Designing a nanobody against a Saprospirales phosphoribulokinase/uridine kinase domain protein

A tryptophan in a loop, just after a pair of arginines, was the most distinctive residue of this site. The target was a phosphoribulokinase/uridine kinase domain-containing protein from Saprospirales, and the binder was a nanobody. All structures and binding outcomes here were computed, not measured.

Target sequence: MVIGIGGASRAGKTTLAERLKQYFQQEGKPTTILHQDEFVFPIEQIPRINDLVDWECPASIDFRKLRQAIEERLLQFRVVLVEGLLAFADPAVDELYDKKIFLDIDEATFRERKASDRRWGMEPTWYVDHIWNSYCKYGRPAVEGHDWLVLNAAVPIDLAEVIRFLR

Starting nanobody: QVQLQESGGGLVQAGGSLRLSCAASGYTSSIRMMGWYRQAPGKEREFVAAISYDGITNYADSVKGRFTISRDNAKNTVYLQMNSLKPEDTAVYYCAADRGPFSDGELYWGQGTQVTVSS

Here is the predicted structure of the unmutated complex.
Amino acid sequence: MVIGIGGASRAGKTTLAERLKQYFQQEGKPTTILHQDEFVFPIEQIPRINDLVDWECPASIDFRKLRQAIEERLLQFRVVLVEGLLAFADPAVDELYDKKIFLDIDEATFRERKASDRRWGMEPTWYVDHIWNSYCKYGRPAVEGHDWLVLNAAVPIDLAEVIRFLR
Amino acid sequence: QVQLQESGGGLVQAGGSLRLSCAASGYTSSIRMMGWYRQAPGKEREFVAAISYDGITNYADSVKGRFTISRDNAKNTVYLQMNSLKPEDTAVYYCAADRGPFSDGELYWGQGTQVTVSS
Repeated sequence: MVIGIGGASRAGKTTLAERLKQYFQQEGKPTTILHQDEFVFPIEQIPRINDLVDWECPASIDFRKLRQAIEERLLQFRVVLVEGLLAFADPAVDELYDKKIFLDIDEATFRERKASDRRWGMEPTWYVDHIWNSYCKYGRPAVEGHDWLVLNAAVPIDLAEVIRFLR
Repeated sequence: QVQLQESGGGLVQAGGSLRLSCAASGYTSSIRMMGWYRQAPGKEREFVAAISYDGITNYADSVKGRFTISRDNAKNTVYLQMNSLKPEDTAVYYCAADRGPFSDGELYWGQGTQVTVSS
């Protein structure tokens, strides 16, 4: 089973993926996580915006390597979790998902969380705007069909709801 | 996996200078931010300085004008030039990096290098 977890920066994708991995392993199901940020192209191949590396666009991600990694992990694991802002942006990867989870936040919540993230000091306002605009353009899926779960990530995630969806 | 190796720490008199280096190895293609934190005994780690791949810098107020961060992208190495050192700059200095442009994840950390400023 391949599960996609999407959402904006600071939506809680990695935390949910780790909680689900722990759950499935306790159920006796070998589980692994693939993080989208491990599949970034070499920097010289990434497009630029305002003469800076455009980390936020789909061309930054080597989706061929991501797809290959999913297929290889399925030889060893019963559950493969894939988490990233652009987890649903590439059709060839998207078709591998059996279940899709989207952690939705509004712009106000995103900006509040981004402003409180001082790990590197303050980021320039124009770059925070770019992150949000890129998320709106590339990261938000058109939610259709019954294989989707959309969660409000502004509040704590109800893991029981997620587990019911994955059953 | 990313490994970070600090060097350049030591003992220096107040008013002196040191230059710290941190080299990243392993999977380095996704490193966007590199920087320095420090931790004095009995205190929490505190931010010192950061630099992006494109050379955008941030500094803690306590070090502005005295410390300069720079980066050699070809070597995946970050440098901290520390001038006009004060006894209160005494700490273990840790290199830090983030993985990937979409990171919800935790930072990578080096082992730390001791800086001691005597009066």

Numbering is sequential along each chain, with no antibody scheme. At the start, that tryptophan, target Trp120, lay among binder Met33, Phe47, Ala50, Ala96, Asp98 and Leu107. The nanobody's CDR2 met target Ile43, Arg48 and Val53, while CDR3 reached target Lys13 and Leu85. Each step mutated the working design, meaning the best nanobody so far.

Step 1 made M33Y in CDR1 and R99E in CDR3, and predicted affinity was about the same. Binder Tyr33 still lay against target Trp120 and also reached Glu123, while binder Glu99 kept little of the arginine's contact with target Asp37. A gain may have offset a loss, and neither mutation was kept.

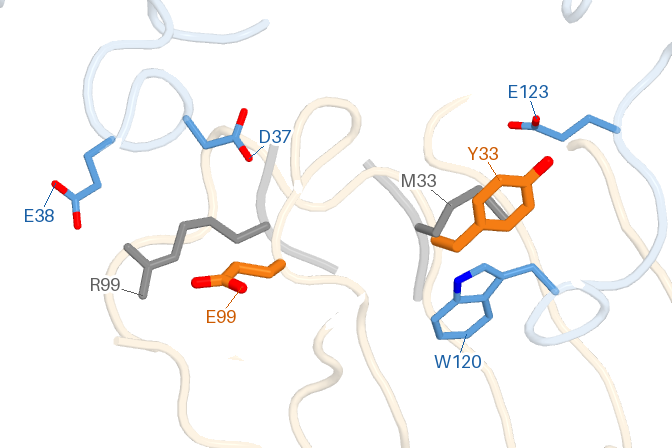
M33Y and R99E near target Asp37, Glu38, Trp120 and Glu123, with old side chains gray, new ones orange and target residues blue. The close-ups each come from a single predicted structure, whose polar contacts are dashed; a bond that most other predictions lack is treated as absent in the text.

Step 2 combined M33I, N58Y in CDR2 and D98F in CDR3, and predicted binding was far weaker. Binder Asn58 had hydrogen-bonded to the backbone of target Trp120 and Met122, and binder Asp98 to Trp120. The mutant could not be placed reliably, so crowding by the new rings was only a possible cause. It was discarded.

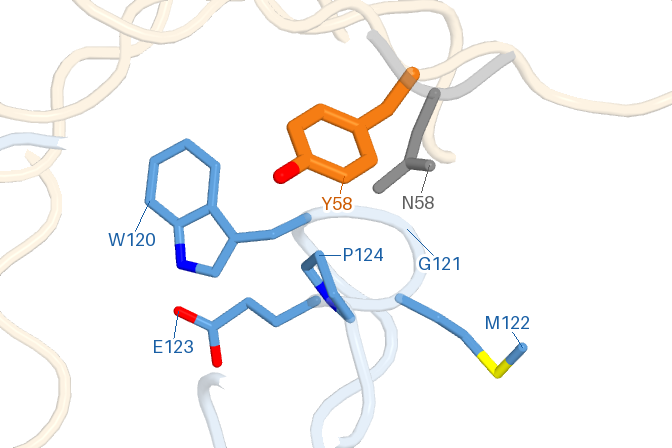
N58Y beside the target loop from Trp120 to Pro124.

Step 3 tried A50I in CDR2 and D104I in CDR3, which left computed binding about level. Binder position 50 moved from target Trp120 to Met122. Binder Asp104 had formed a salt bridge with target Lys13, whereas the isoleucine met target Phe110 and Arg113. The nanobody shifted with no net benefit, and the pair was dropped.

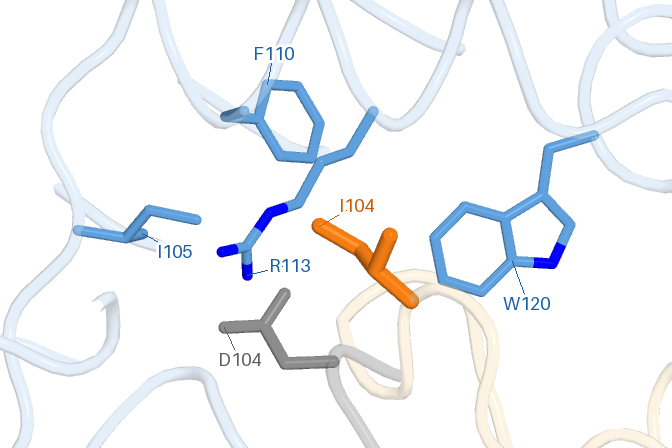
D104I near target Phe110 and Arg113, with the old binder laid onto the new pose.

With S29D in CDR1, D98S and F102P in CDR3, step 4 gave essentially unchanged predicted affinity. Binder Asp29 stayed peripheral, and Ser98 preserved the hydrogen bond to target Trp120. Binder Pro102 gave up the phenylalanine's packing against target Trp55, Ile61, Leu85 and Leu86, suggesting that this hydrophobic patch was dispensable. Nothing was carried forward.

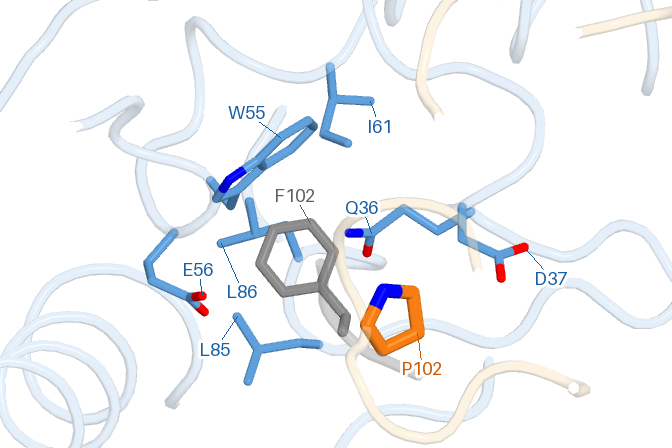
F102P with target Gln36, Trp55, Ile61, Leu85 and Leu86.

Step 5 introduced M34S in CDR1, A50L and D98F, and computed binding went down. Binder Ala50 and Asp98 had both rested against target Trp120, which binder Met34 only grazed. Larger side chains may have fitted poorly there, but no dependable complex emerged to show it, and the set was dropped.

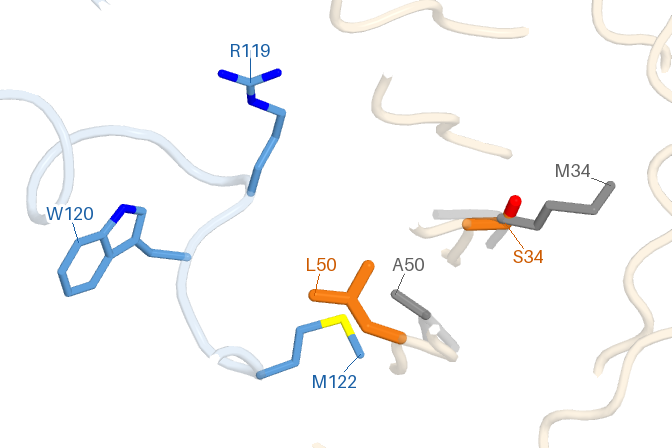
A50L and M34S near target Arg119, Trp120 and Met122.

Step 6 paired A50Y with A96F in CDR3, and predicted affinity was lower. Both binder alanines had touched target Trp120, so two aromatic rings plausibly took up space the tryptophan needed. The binding geometry was again uncertain, and the starting nanobody remained the working design.

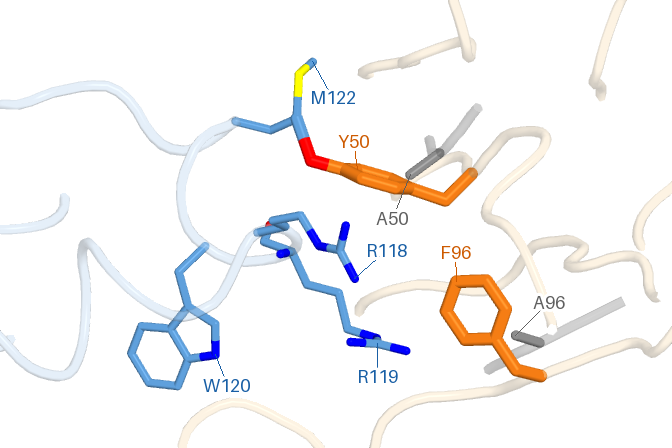
A50Y and A96F near target Arg118, Arg119, Trp120 and Met122.

Step 7 made M33N and D104R, and predicted binding was stronger. Binder Asn33 kept contact with target Trp120 and added Met122. Binder Arg104 left target Lys13 to form salt bridges with Asp37 and Glu38 and a hydrogen bond with His35. A long, positive side chain suited that acidic patch, although the two contributions could not be separated. Both mutations entered the working design.

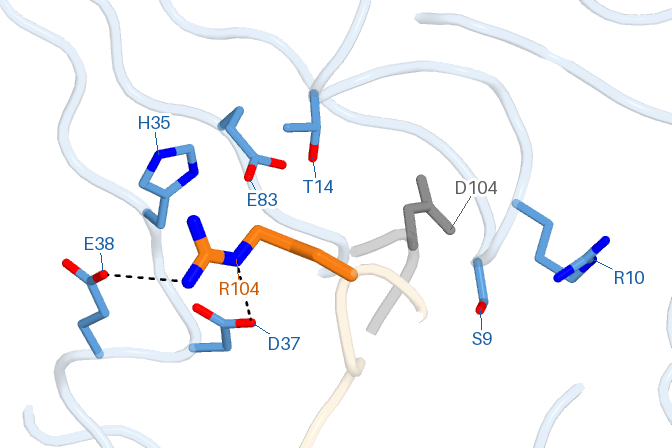
D104R with target Thr14, His35, Asp37, Glu38 and Glu83.

After R32N in CDR1 and L107K in CDR3, step 8 showed no real change in computed binding. Binder Asn32 lay against target Trp55 as the arginine had, so that contact apparently needed no charge. Binder Lys107 retained target Trp120 but lost Arg119. The working design stayed as it was.

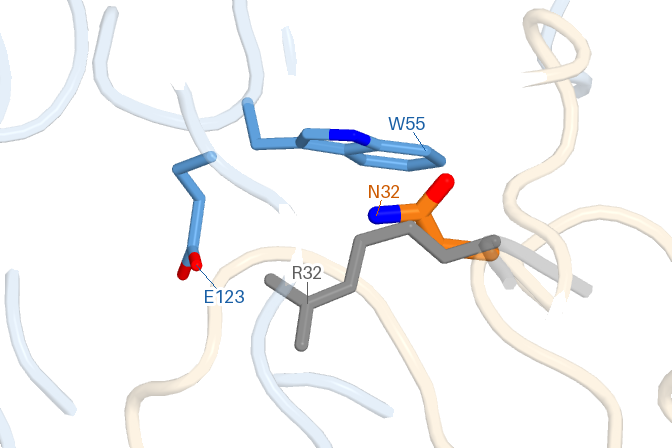
R32N beside target Trp55 and Glu123.

Step 9 tested F102R with L107K, and predicted affinity held about steady. Binder Arg102 left the target's hydrophobic patch and only brushed Ser9, while binder Lys107 formed a salt bridge with target Asp117. Losing the phenylalanine again seemed affordable, but the pair was not adopted.

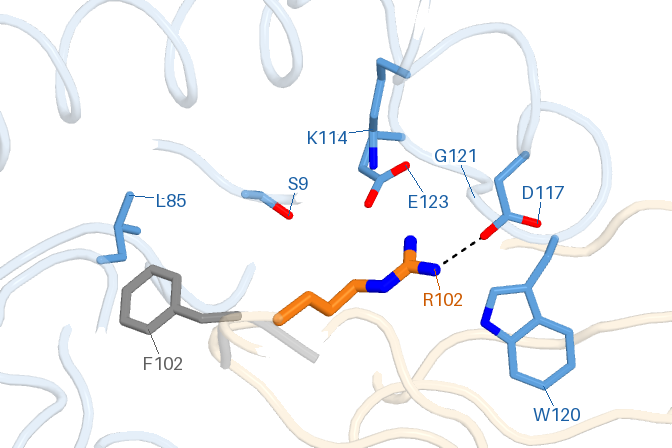
F102R with target Ser9, Leu85, Asp117 and Trp120.

Step 10 brought together R32N, F102R and E106P in CDR3, and computed binding went up. Binder Asn32 stayed on target Trp55, and binder Arg102 now lay against target Trp120 and hydrogen-bonded to its backbone. Binder Pro106 also met that tryptophan, where the glutamate had hardly reached the target. The other two mutations had appeared in neutral steps, so proline may have helped by restricting the loop's shape, though it was not tested alone. All three were kept.

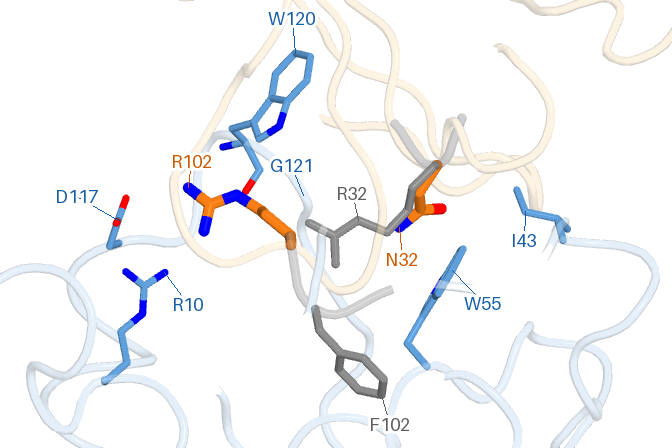
F102R and R32N near target Trp55, Asp117 and Trp120, with the old binder laid onto the new pose.

Step 11 made Y53R in CDR2 and R102N, and predicted affinity was far lower. Binder Arg53 still touched target Ile43 but no longer Val53, and binder Asn102 lost the arginine's hold on target Trp120. Two separate parts of the interface had changed, so either could have been responsible. Both mutations were rejected.

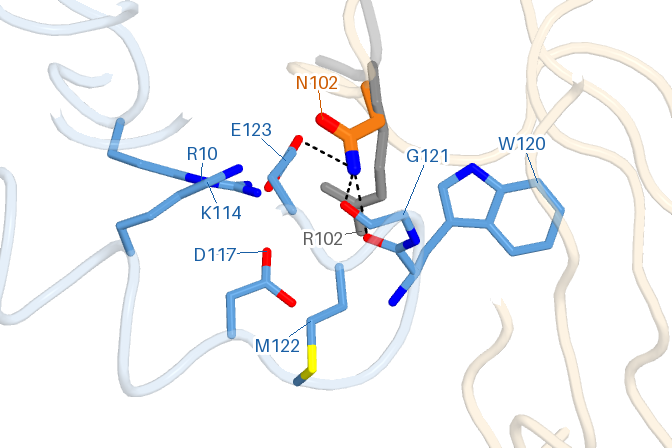
R102N with target Arg10, Lys114, Trp120 and Glu123.

M34L and P106L followed in step 12, giving weaker predicted binding. Binder position 34 remained marginal, while Leu106 lost the proline's contact with target Trp120. That fitted the idea that the compact ring held CDR3 against the tryptophan, although an internal effect of Leu34 was also possible. Neither was retained.

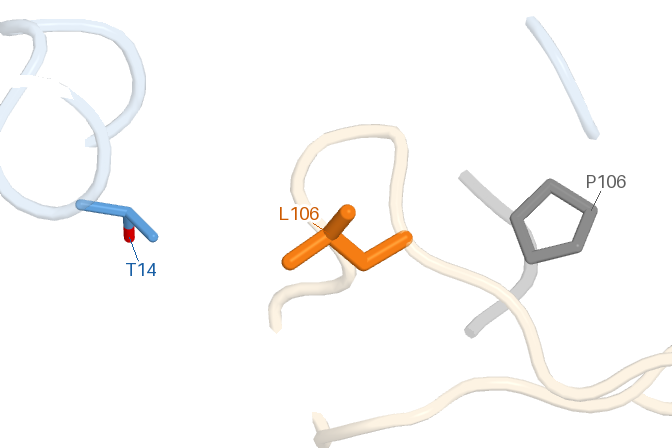
P106L near target Thr14, with the old binder laid onto the new pose.

Step 13 combined D98N with R104D, and computed binding went down. Binder Asn98 stayed against target Trp120 but lost the hydrogen bond. Binder Asp104 made a backbone hydrogen bond to that tryptophan but gave up the salt bridges to target Asp37 and Glu38, which would be expected to repel it. Either loss could have mattered, and the working design was unchanged.

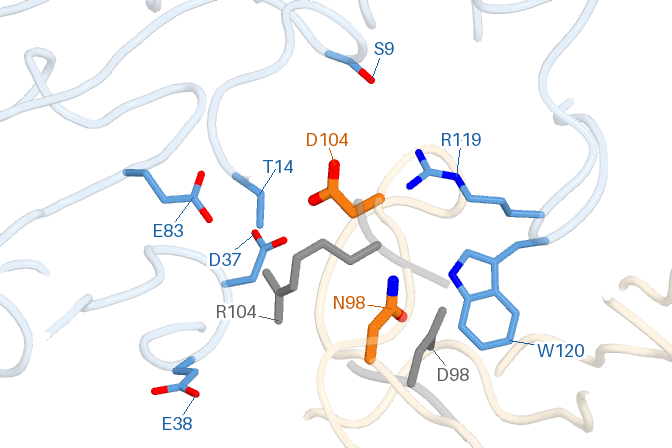
R104D and D98N with target Asp37, Glu38, Glu83 and Trp120.

In step 14, N33L, R102F and S103D in CDR3 led to lower predicted affinity. Binder Leu33 kept contact with target Trp120, but binder Phe102 did not. Binder position 103 exchanged a hydrogen bond to target Asp37 for bonds to Ser9, Arg10 and Arg119. The new bonds evidently did not make up for the other changes, and the set was dropped.

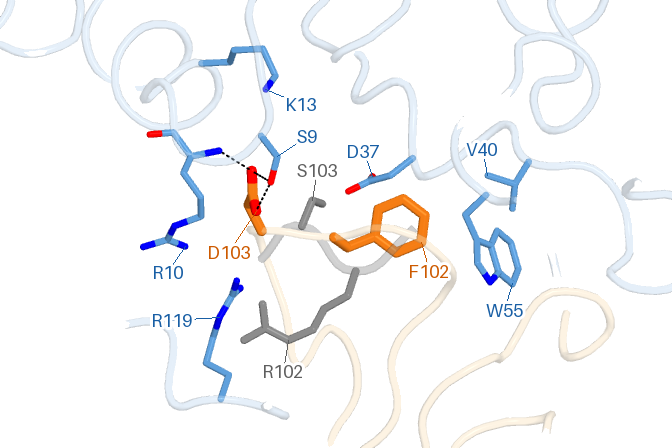
R102F and S103D near target Ser9, Arg10, Asp37 and Arg119.

Step 15 tried R99Y and R102S, and predicted binding was much the same. Binder Tyr99 kept target Glu38 and added Val40, while the short binder Ser102 only grazed target Trp120. Either the added packing compensated or Arg102 was not essential. Neither mutation was carried forward.

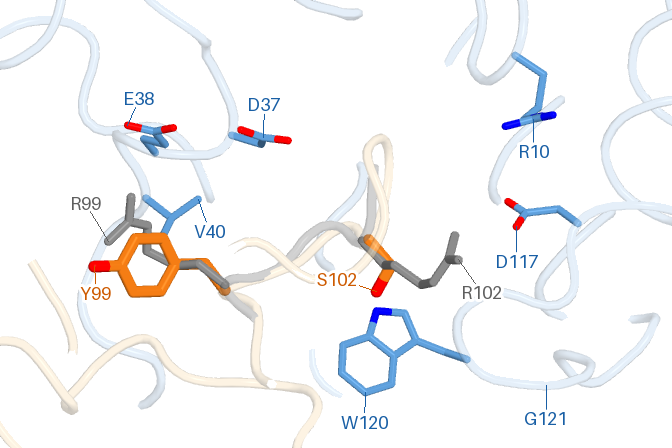
R102S and R99Y with target Asp37, Glu38, Val40 and Trp120.

Step 16 made Y53N and P106E, and computed binding went down sharply. Binder Asn53 kept target Ile43 without Val53, and binder Glu106 lost target Trp120. The fall exceeded that of step 12, which had also removed the proline, hinting at a cost of replacing Tyr53 or of restoring a charge at 106. The pair was discarded.

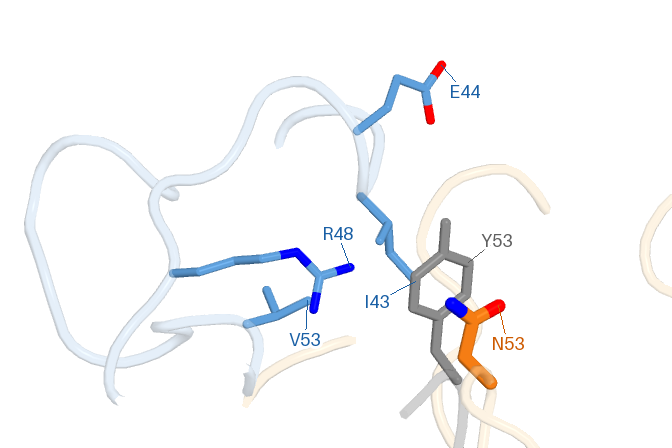
Y53N beside target Ile43, Glu44, Arg48 and Val53.

Step 17 introduced S30H in CDR1, Y53F and R102L, and predicted binding was far weaker. Binder His30 gained contacts along target Val40 to Pro42, binder Phe53 kept only target Ile43, and binder Leu102 found no stable partner. The tyrosine's hydroxyl may have mattered, but the contacts did not explain so large a drop. All three were rejected.

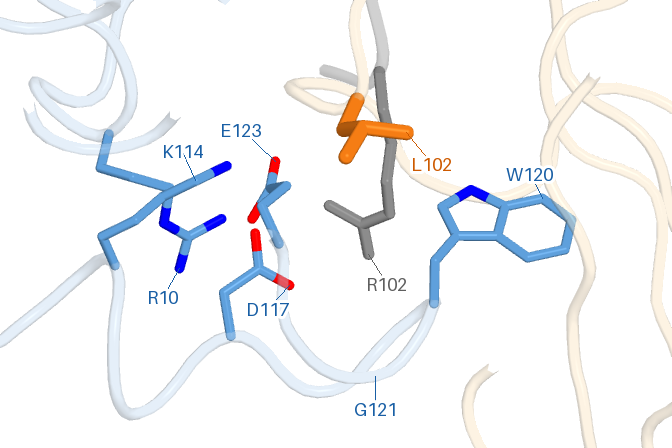
R102L with target Arg10, Asp117, Trp120 and Glu123.

Step 18 paired D98T with R99N, and predicted affinity was higher. Binder Thr98 kept both the hydrogen bond and the packing with target Trp120, now without a charge, while binder Asn99 largely withdrew from target Glu38. Elsewhere, binder Ser30 and Asn33 gained hydrogen bonds to the target backbone, and binder Arg102 formed a salt bridge with target Glu123, so the benefit may have been partly indirect. Binder Tyr53 lost target Val53 here too, making that contact a poor explanation for the earlier drops. Both mutations were kept.

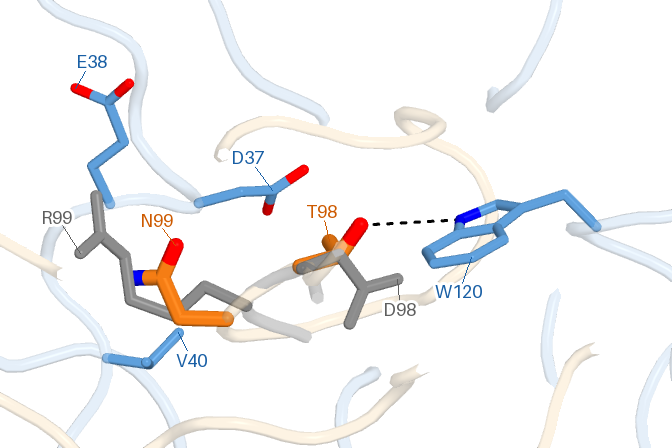
R99N and D98T near target Asp37, Glu38, Val40 and Trp120.

The best design overall came from step 18 and carried R32N, M33N, D98T, R99N, F102R, D104R and E106P. Its predicted binding was far stronger than that of the starting nanobody, and its interface was modelled with moderate confidence.

Final nanobody: QVQLQESGGGLVQAGGSLRLSCAASGYTSSINNMGWYRQAPGKEREFVAAISYDGITNYADSVKGRFTISRDNAKNTVYLQMNSLKPEDTAVYYCAATNGPRSRGPLYWGQGTQVTVSS

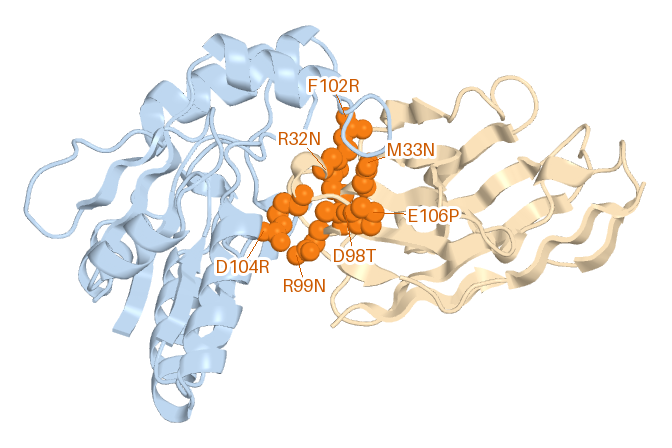
The whole final complex, with the target pale blue, the binder pale orange and side chains that differ from the start as orange spheres.

The predictions favored a binder that enclosed target Trp120 with compact side chains: Asn33, Ala50, Ala96, Pro106 and a small hydrogen-bonding residue such as threonine at 98, backed by framework Tyr37 and Phe47. They also favored positive charge in CDR3, with binder Arg104 facing target His35 and the acidic Asp37, Glu38 and Glu83, and binder Arg102 reaching target Glu123. In CDR2, the preferred design retained Tyr53 against target Ile43, along with Asp54, never varied, paired with target Arg48.

Because mutations always came in groups, these preferences remained inferences. The changes to avoid, judging by predicted binding, were replacing binder Tyr53 or Pro106, returning an acid to position 104, and crowding the target tryptophan with phenylalanine at binder position 98 or with aromatic rings at both 50 and 96.